# Substitutions in an antibody Fv against a fungal lipid transfer protein

The target was the phosphatidylglycerol/phosphatidylinositol transfer protein from Boletales.

Target sequence: MYFLKAALSLALLAGSALAQSTQLTLPAPYSTLIPGDNVTVRVGMGGYPENIDVVAMVIGLAACYDSECFPPTDTMGTILYQGPYKPVSGQYYEDFTVTVPKTFIPGKAALNVINFFMVGASYQPNVQYLNETVFIASLT

Starting Fv, with heavy (H:) and light (L:) chains each numbered sequentially: VH: EVTLKESGPALVKPTQTLTLTCTFSGFPFNNKGIRVGWIRQPPGKALEWLANIHYTDNKYYNPSLKNRLTISKDTSKNQVVLTMTNMDPVDTATYYCARTYETRIDVWGQGTMVTVSS VL: DIQMTQSPSSLSASVGDRVTITCLASEDIFDALAWYQQKPGKAPKLLIYAADKLESGVPSRFSGSGSGTDYTLTISSLQPEDFATYYCQQGIGNIITFGGGTKVEIK

A model of the two together, with the target as the first chain:
């Protein structure tokens, strides 16, 4: 328990440094998403460490309040995907088709990603956090 | 410190293609909130947005003009290029390079006047 | 495509007057609304962003308000340098739309 907590804290710091080498490229930042529609989420992982073992990746959608969005370390929101992350060989990203919940509140939202993976023969834990701002349309 | 400078022809004949280059400095073009693009203003008329480009090469066009517009970038030269085909005298305007941050335009170039006439 | 309807198209006012300009969006823009000032022969200048946030270096007599589809720019006490054309702008969905402009003239 104590050792695992300390390892998680180090992974969060490393994840912050790695966030600059990866990005969400789809949907485009500040795009409008329609409740009930499918959306392609493109998760990239540049600066790809050798000998990685991805444990899990999660995509979430969180409503923002008063024009402010909480970071993914505070809230992931509604989970749209959880499972493997396996970028195609020679390609530094994977595309995910997710569905925006039909009941999602209109307005500013954060599209959040957590990618938990191990690096090297020592299985060093790493967490990558990504986010981008989107808008959720009103259904009339 | 942030600057955007437009360059291109001052005079274009009808049916010709306009090419405008924006050279920018004072910021890295690698921030997910930043786009660089173009806005025009005919003399005495309202502002009209034309196109934006993101550093990931995502491109956004005014829907009423998208068939005539192409935007591109050369990040090694800090340049964004707009082409607009089939120019007409109604396209006579001042063309601005502009930086969008999030949903607002926070930096404008000085603009370049483009006249379309025989 | 989101349309921005700005009113009035022009107004005459005296120094010291309170001036109000309105902007209506054809659909909810979630406070993603900016206001610009433009003087003849110059590029526009950002005044207000996110509906009510004052850009750095802009005098406090300028303020923005509104939500949803209805937004307002207010100049609390008009100064000689404020005679200009004002534009509203929305930018959600990576598509930018401007209002038609409001020319503020000296009475």
């Amino acid at each position: 328990m104590y050792f695992l907590k300390a390892a998680l804290s180090l992974a969060l710091l490393a994840g912050s440094a790695l966030a600059q080498s990866t990005q969400l490229t789809l949907p485009a930042p500040y795009s409008t998403l329609i409740p009930g529609d499918n959306v392609t989420v493109r998760v990239g992982m540049g600066g790809y460490p050798e000998n990685i073992d991805v444990v899990a990746m999660v995509i979430g959608l969180a409503a923002c309040y008063d024009s402010e969005c909480f970071p993914p370390t505070d809230t992931m929101g509604t989970i749209l995907y959880q499972g493997p992350y396996k970028p195609v060989s020679g390609q530094y990203y994977e595309d995910f088709t997710v569905t925006v919940p039909k009941t999602f509140i209109p307005g500013k939202a954060a599209l959040n990603v957590i990618n938990f993976f191990m690096v090297g023969a020592s299985y060093q834990p790493n967490v990558q956090y990504l986010n981008e701002t989107v808008f959720i349309a009103s259904l009339t | 410190e942030v600057t955007l400078k437009e360059s291109g022809p001052a005079l274009v004949k009808p049916t010709q293609t306009l090419t405008l280059t924006c050279t920018f400095s004072g910021f890295p073009f690698n921030n997910k909130g930043i786009r660089v693009g173009w806005i025009r203003q005919p003399p005495g008329k309202a502002l009209e947005w034309l196109a934006n480009i993101h550093y990931t090469d995502n491109k956004y066009y005014n829907p009423s003009l998208k068939n005539r517009l192409t935007i591109s970038k050369d990040t090694s030269k800090n340049q964004v290029v707009l082409t607009m085909t089939n120019m007409d005298p109604v396209d006579t305007a001042t063309y601005y390079c502009a930086r969008t941050y999030e949903t607002r335009i926070d930096v404008w170039g000085q603009g370049t006047m483009v006249t379309v006439s025989s | 495509d989101i349309q921005m309807t700005q009113s009035p198209s022009s107004l005459s006012a005296s120094v010291g007057d309170r001036v109000t300009i309105t902007c209506l969006a054809s659909e909810d823009i979630f406070d993603a609304l900016a206001w610009y000032q433009q003087k003849p022969g110059k590029a526009p200048k950002l005044l207000i962003y996110a509906a009510d946030k004052l850009e750095s270096g802009v005098p406090s007599r300028f303020s923005g308000s509104g939500s949803g589809t209805d937004y307002t720019l207010t100049i609390s006490s008009l100064q000689p340098e404020d005679f200009a054309t004002y534009y509203c702008q929305q930018g959600i969905g990576n598509i930018i739309t401007f209002g038609g402009g409001t020319k503020v003239e000296i009475k």

All structures and effects on binding described here were computed, and none was measured.

## Mutant 1: H:Y60F and H:E102H

In the starting design, the first reference, H:Y60 in CDR-H2 lay against target A28, and H:E102 in CDR-H3 against target Y30. The predicted consequence of combining H:Y60F and H:E102H was weaker binding. The mutant could not be placed reliably on the target, and the effects of the two substitutions could not be separated. The pair was set aside.

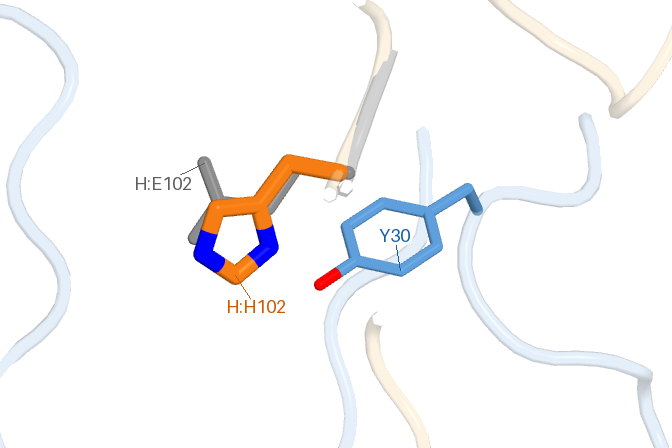
H:E102H near target Y30, overlaid on the reference pose, with the old side chain gray, the new one orange and the target blue. Throughout, dashed lines are the polar contacts of just the one model drawn; the text follows the consensus of the predictions, so the two can differ.

## Mutant 2: L:N94Q

L:N94 in CDR-L3 hydrogen-bonded to the backbone of target P29 and rested against target Y30. Were L:N94Q adopted, the target was expected to be held far more weakly, so asparagine stayed. No dependable bound structure emerged. Glutamine carries the same amide one methylene farther out, which may have spoiled the reach to the backbone.

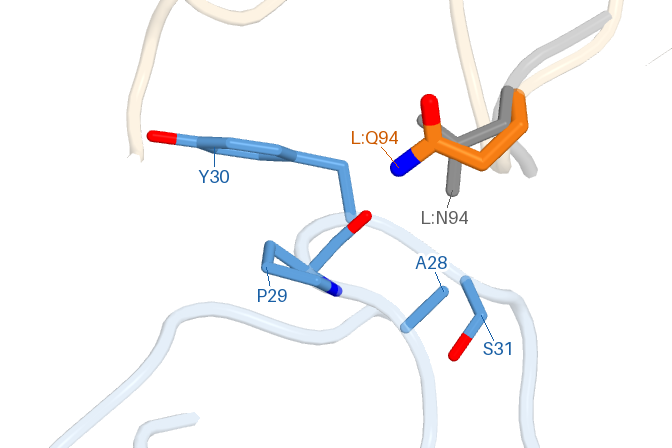
L:N94Q overlaid on the reference pose, with target A28, P29, Y30 and S31.

## Mutant 3: H:Y55L

H:Y55 in CDR-H2 only grazed target Q23. H:Y55L, which exchanged its ring for a branched aliphatic group, pushed predicted binding downward and was not kept. The mutant's position on the target was uncertain, and so marginal a contact did not explain the loss.

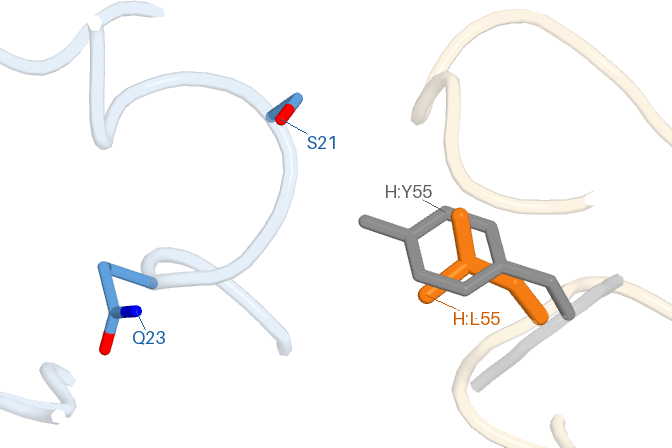
H:Y55L with target S21 and Q23.

## Mutant 4: H:E102T

H:E102T put a short, neutral side chain in place of the glutamate lying against target Y30. Introducing it greatly decreased the computed affinity, and the reference stood. No trustworthy complex was obtained. Threonine lacks both the reach and the charge of glutamate, and either could have mattered.

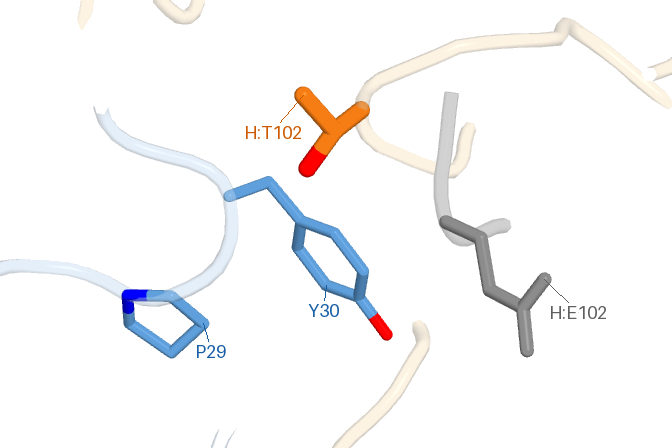
H:E102T overlaid on the reference pose, with target P29 and Y30.

## Mutant 5: L:A32E

L:A32 in CDR-L1 made only a glancing contact with target F135. The L:A32E mutant was predicted to be far better able to bind, and it became the reference.

The glutamate formed a salt bridge with target K108, hydrogen-bonded to target S67 and packed against target F135. Both parts of the side chain probably helped: its methylenes could cover the aromatic ring, while its carboxylate reached polar partners beyond the range of alanine.

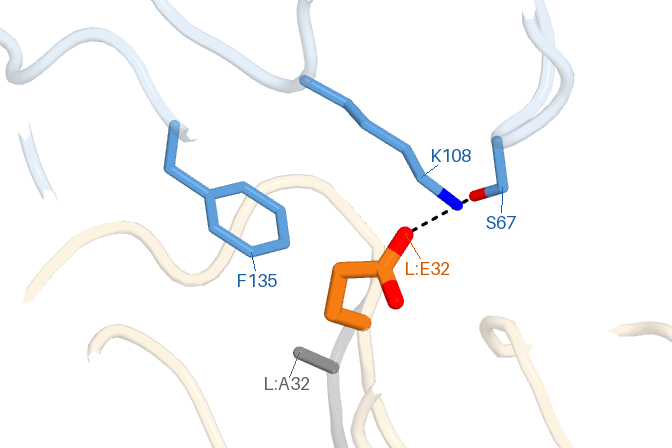
L:A32E with target S67, K108 and F135.

## Mutant 6: H:E102I

H:E102I offered target Y30 a hydrophobic neighbor in place of glutamate. The modelled consequence was much weaker binding, and the substitution was dropped. The binding geometry remained unresolved. Isoleucine, like threonine, is uncharged and branches at the β-carbon, a shape this loop may have accommodated poorly.

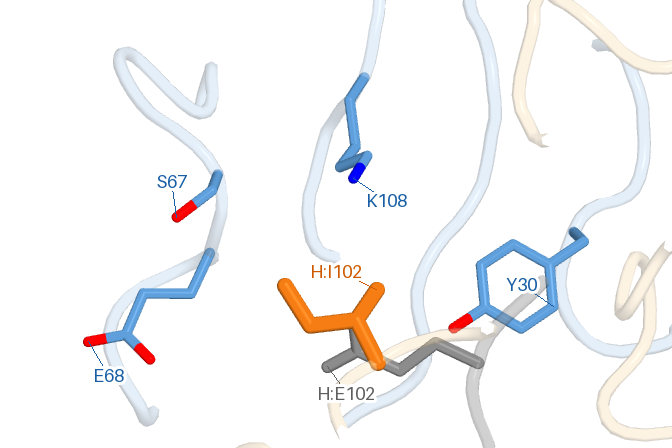
H:E102I with target Y30, S67, E68 and K108.

## Mutant 7: H:E102W

H:E102W replaced the same glutamate beside target Y30 with a large indole. With this substitution, the Fv was expected to hold the target far less tightly, so the reference was unchanged. There was no reliable structure to interpret, although excess bulk and loss of charge were both plausible causes.

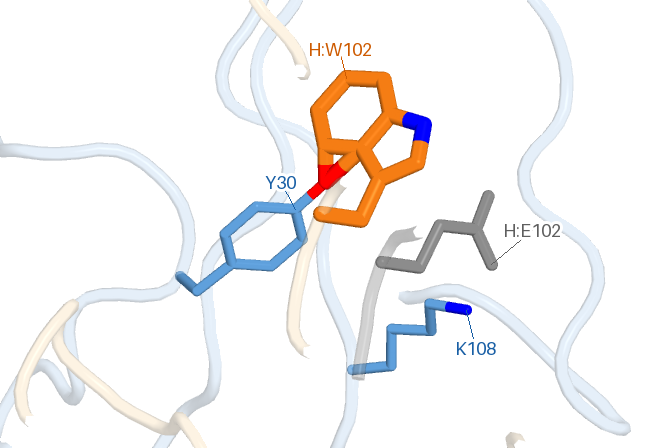
H:E102W with target Y30 and K108.

## Mutant 8: L:E32Y

L:E32 paired with target K108, hydrogen-bonded to target S67 and leaned on target F135. L:E32Y moved predicted binding downward, and glutamate was retained.

Tyrosine packed against target K108 and F135 and hydrogen-bonded to the lysine, but the salt bridge and the serine bond were gone. The Fv also shifted. Among other changes, H:R35 left target Y30, H:T103 moved from target F135 to Y30, and L:N94 gained a hydrogen bond to target S31. A neutral hydrogen bond was apparently an incomplete replacement for the charge pair.

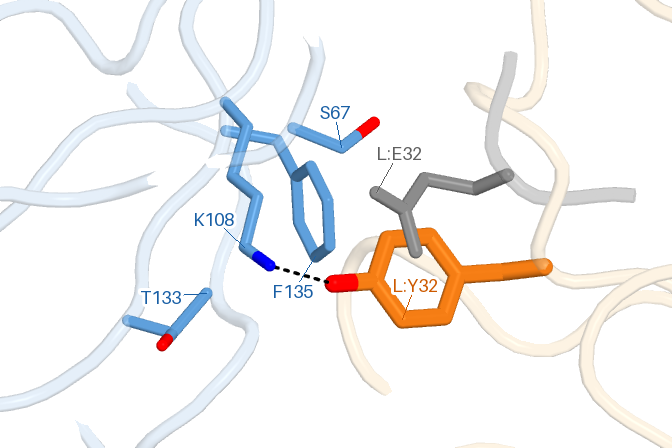
L:E32Y with target S67, K108, T133 and F135.

## Mutant 9: H:G33D

H:G33 in CDR-H1 lay just within reach of target Y30. Introducing H:G33D increased the predicted affinity, and it joined L:A32E in the reference.

The aspartate hydrogen-bonded to target Y30, while neighboring H:K32 lost its bond to the backbone of target N131. The trade was probably favorable because it supplied a polar partner to a tyrosine already held by other binder side chains.

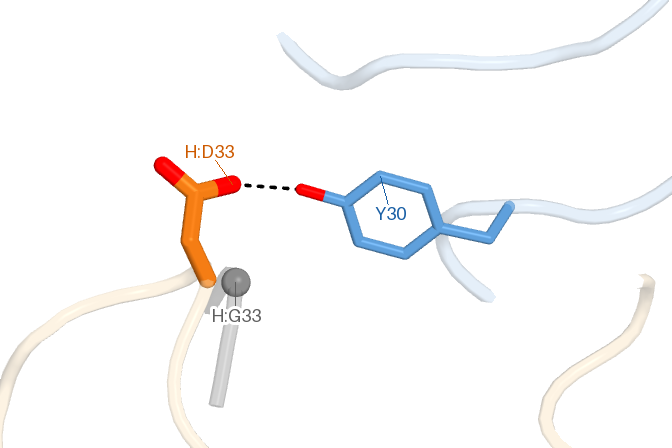
H:G33D with target Y30.

## Mutant 10: H:E102L

H:E102 still lay against target Y30, and H:E102L replaced it with a nonpolar side chain of similar size. The computed result was poorer binding, so glutamate stayed.

Leucine kept the contact with target Y30, while H:K32 lost its packing against target N131. Touching the tyrosine therefore seemed insufficient. The glutamate's charge may have complemented nearby target K108, although no salt bridge between them was modelled.

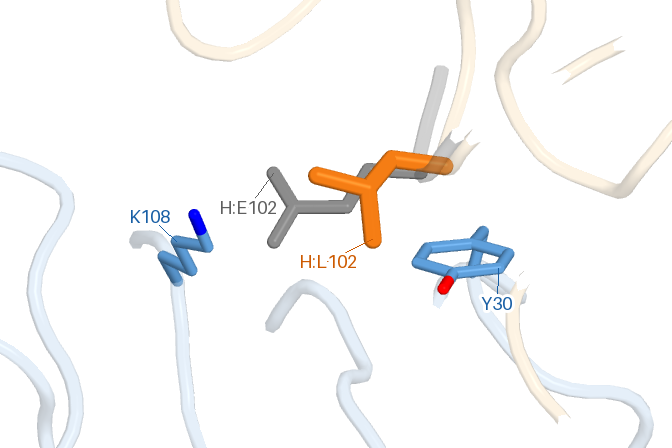
H:E102L with target Y30 and K108.

## Mutant 11: L:N94F

L:N94F removed the amide that hydrogen-bonded to the backbone of target P29. If it were adopted, the predicted hold on the target would be far weaker, and it was not carried forward.

Phenylalanine packed against target P29 and Y30, but the Fv moved. L:F30 gained contact with target T32, while target Y30 lost its hydrogen bond with H:D33 and its packing with H:R35. Together with L:N94Q, this suggested that the site needed a hydrogen-bonding group on a short side chain.

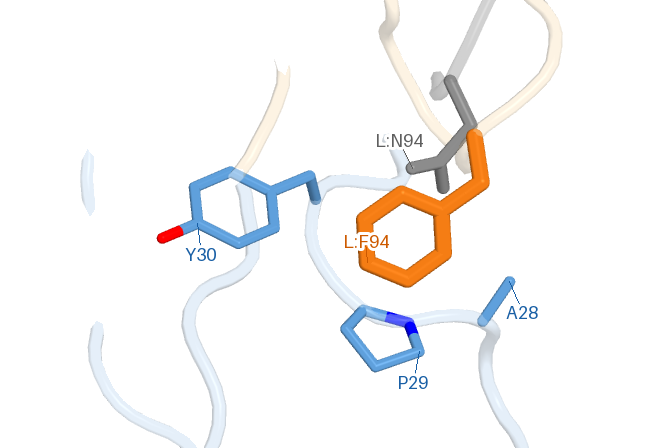
L:N94F with target A28, P29 and Y30.

## Mutant 12: H:E102W

H:E102W again replaced the glutamate next to target Y30, now in the reference containing H:G33D. It drove modelled binding sharply downward and was discarded.

This time the contacts could be read. Tryptophan lay against target Y30 and K108, and the Fv was displaced, bringing L:F30 against target T32. The extra contacts presumably failed to repay the cost of fitting a large ring and giving up the carboxylate.

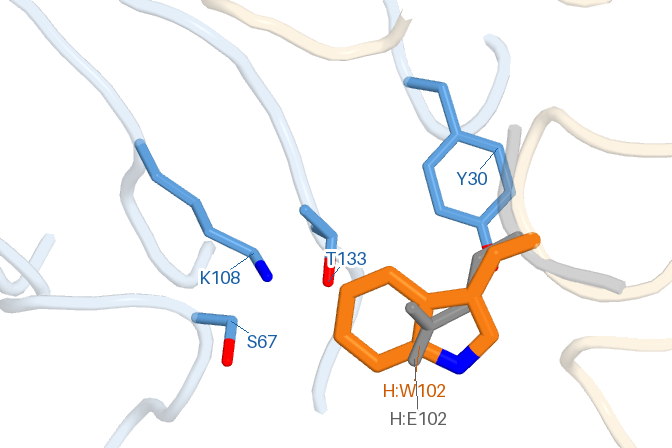
H:E102W with target Y30, S67, K108 and T133.

## Mutant 13: H:K32S and L:G93Y

H:K32 in CDR-H1 touched and hydrogen-bonded to target N131, while L:G93 in CDR-L3 shared a backbone-to-backbone hydrogen bond with target Y30. The mutant carrying H:K32S and L:G93Y was predicted to be far less able to bind, and neither substitution was kept.

In a shifted complex, the serine met target P29 and the new tyrosine met target T32 and F135. The backbone bond to target Y30 disappeared, as did that residue's contacts with H:D33 and H:R35 and the bond from L:N94 to target P29. New heavy-chain contacts formed with target L26, A28 and P29. The ring at L:93 may have pried the interface out of register, but the paired test could not assign the loss.

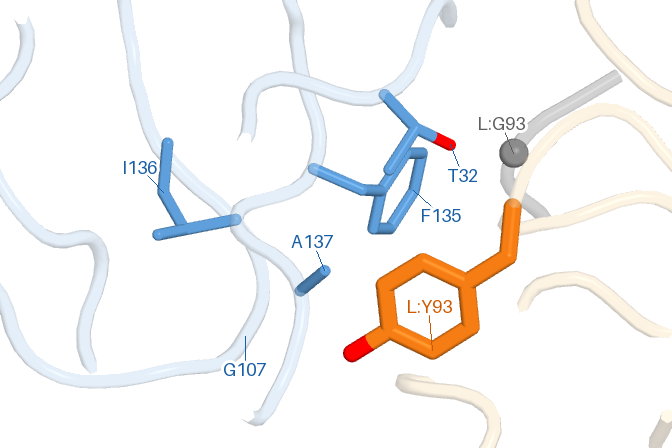
L:G93Y with target T32, G107, F135, I136 and A137, with the reference binder overlaid on the mutant's pose.

## Mutant 14: H:N58T and H:Y60F

In CDR-H2, H:N58 brushed target T25 and H:Y60 rested on target A28. The predicted effect of H:N58T together with H:Y60F was improved binding, and both entered the reference.

Threonine lightly touched target A28, and phenylalanine preserved the packing there, which did not require a hydroxyl. Elsewhere, L:N94 regained contact with target Y30, and H:K32 let go of target N131. These changes did not clearly explain the gain. H:Y60F had also appeared in mutant 1, but neither substitution was tested alone, so the credit belonged to the pair.

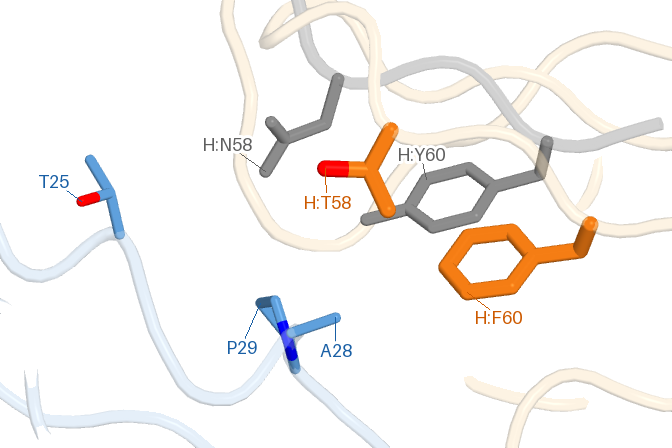
H:N58T and H:Y60F with target T25, A28 and P29.

## Mutant 15: H:E102Y and L:F30Y

H:E102 flanked target Y30, and L:F30 in CDR-L1 covered target P106 and G107. Introducing H:E102Y and L:F30Y decreased the computed affinity, leaving the reference as it was.

H:Y102 still met target Y30, whereas L:Y30 kept target G107 but lost P106. H:T56 gained contact with target T25. Removing the glutamate was a likely contributor, given the other mutants at that position, but the lost proline contact could also have counted.

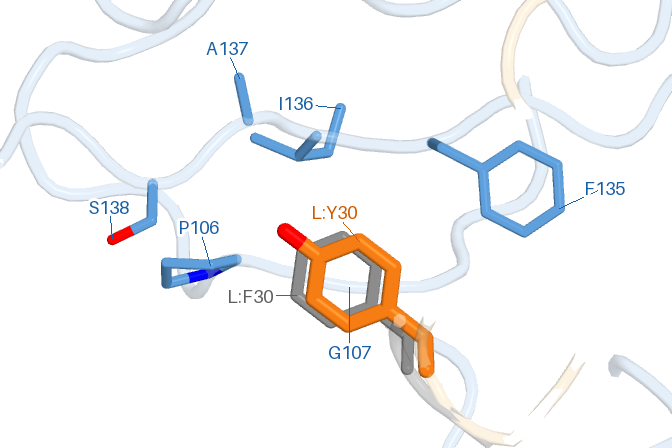
L:F30Y with target P106, G107, F135, I136, A137 and S138.

## Mutant 16: L:G93A

L:G93A added a methyl group to the residue whose backbone bonded to that of target Y30. Were it adopted, the target was predicted to be held far more weakly, so glycine remained.

The backbone bond survived, but H:D33 and L:N94 no longer packed against target Y30. L:F30 exchanged target P106 for F135, and H:K32 touched target N131 again. This closely fitted turn probably had little room for a side chain, or needed a backbone conformation that glycine adopts most easily.

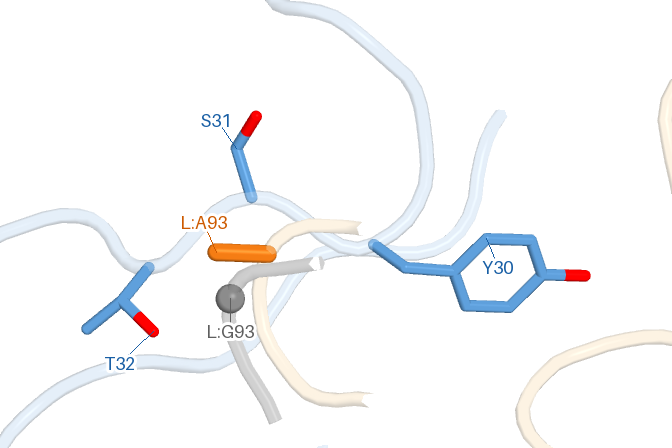
L:G93A with target Y30, S31 and T32.

## The best design and what the target favors

The highest-ranked design was mutant 14, which carried L:A32E, H:G33D, H:N58T and H:Y60F. Its interface was modelled with confidence, and its predicted binding was far better than that of the starting Fv.

Final sequence: VH: EVTLKESGPALVKPTQTLTLTCTFSGFPFNNKDIRVGWIRQPPGKALEWLANIHYTDTKFYNPSLKNRLTISKDTSKNQVVLTMTNMDPVDTATYYCARTYETRIDVWGQGTMVTVSS VL: DIQMTQSPSSLSASVGDRVTITCLASEDIFDELAWYQQKPGKAPKLLIYAADKLESGVPSRFSGSGSGTDYTLTISSLQPEDFATYYCQQGIGNIITFGGGTKVEIK

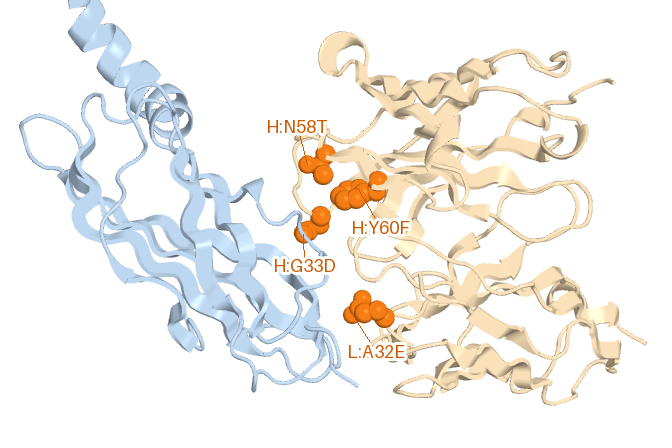
The final complex, with the target pale blue, the binder pale orange and the side chains that differ from the start shown as orange spheres.

The predictions favored a binder that engaged two patches. At the target loop spanning A28 to Y30, the tyrosine was enclosed by a hydrogen-bonding aspartate at H:33, arginine at H:35 and glutamate at H:102. Glycine at L:93 and asparagine at L:94 secured the loop's backbone. An aromatic ring at H:60 covered target A28, with phenylalanine favored in combination with threonine at H:58.

At the patch around target K108 and F135, the predictions preferred glutamate at L:32 to alanine or tyrosine, probably because it combined a salt bridge with packing. L:I92 and H:T103 also lay against target F135, and L:F30 covered target P106 and G107, although none of these three binder residues was varied alone.

The predictions argued against replacing H:E102, adding a side chain at L:93, enlarging L:N94 or exchanging H:Y55 for leucine. Large aromatic replacements often made new contacts while displacing the Fv and lowering its predicted affinity. The favored single substitutions instead placed acidic side chains where small residues had left a polar target group within reach.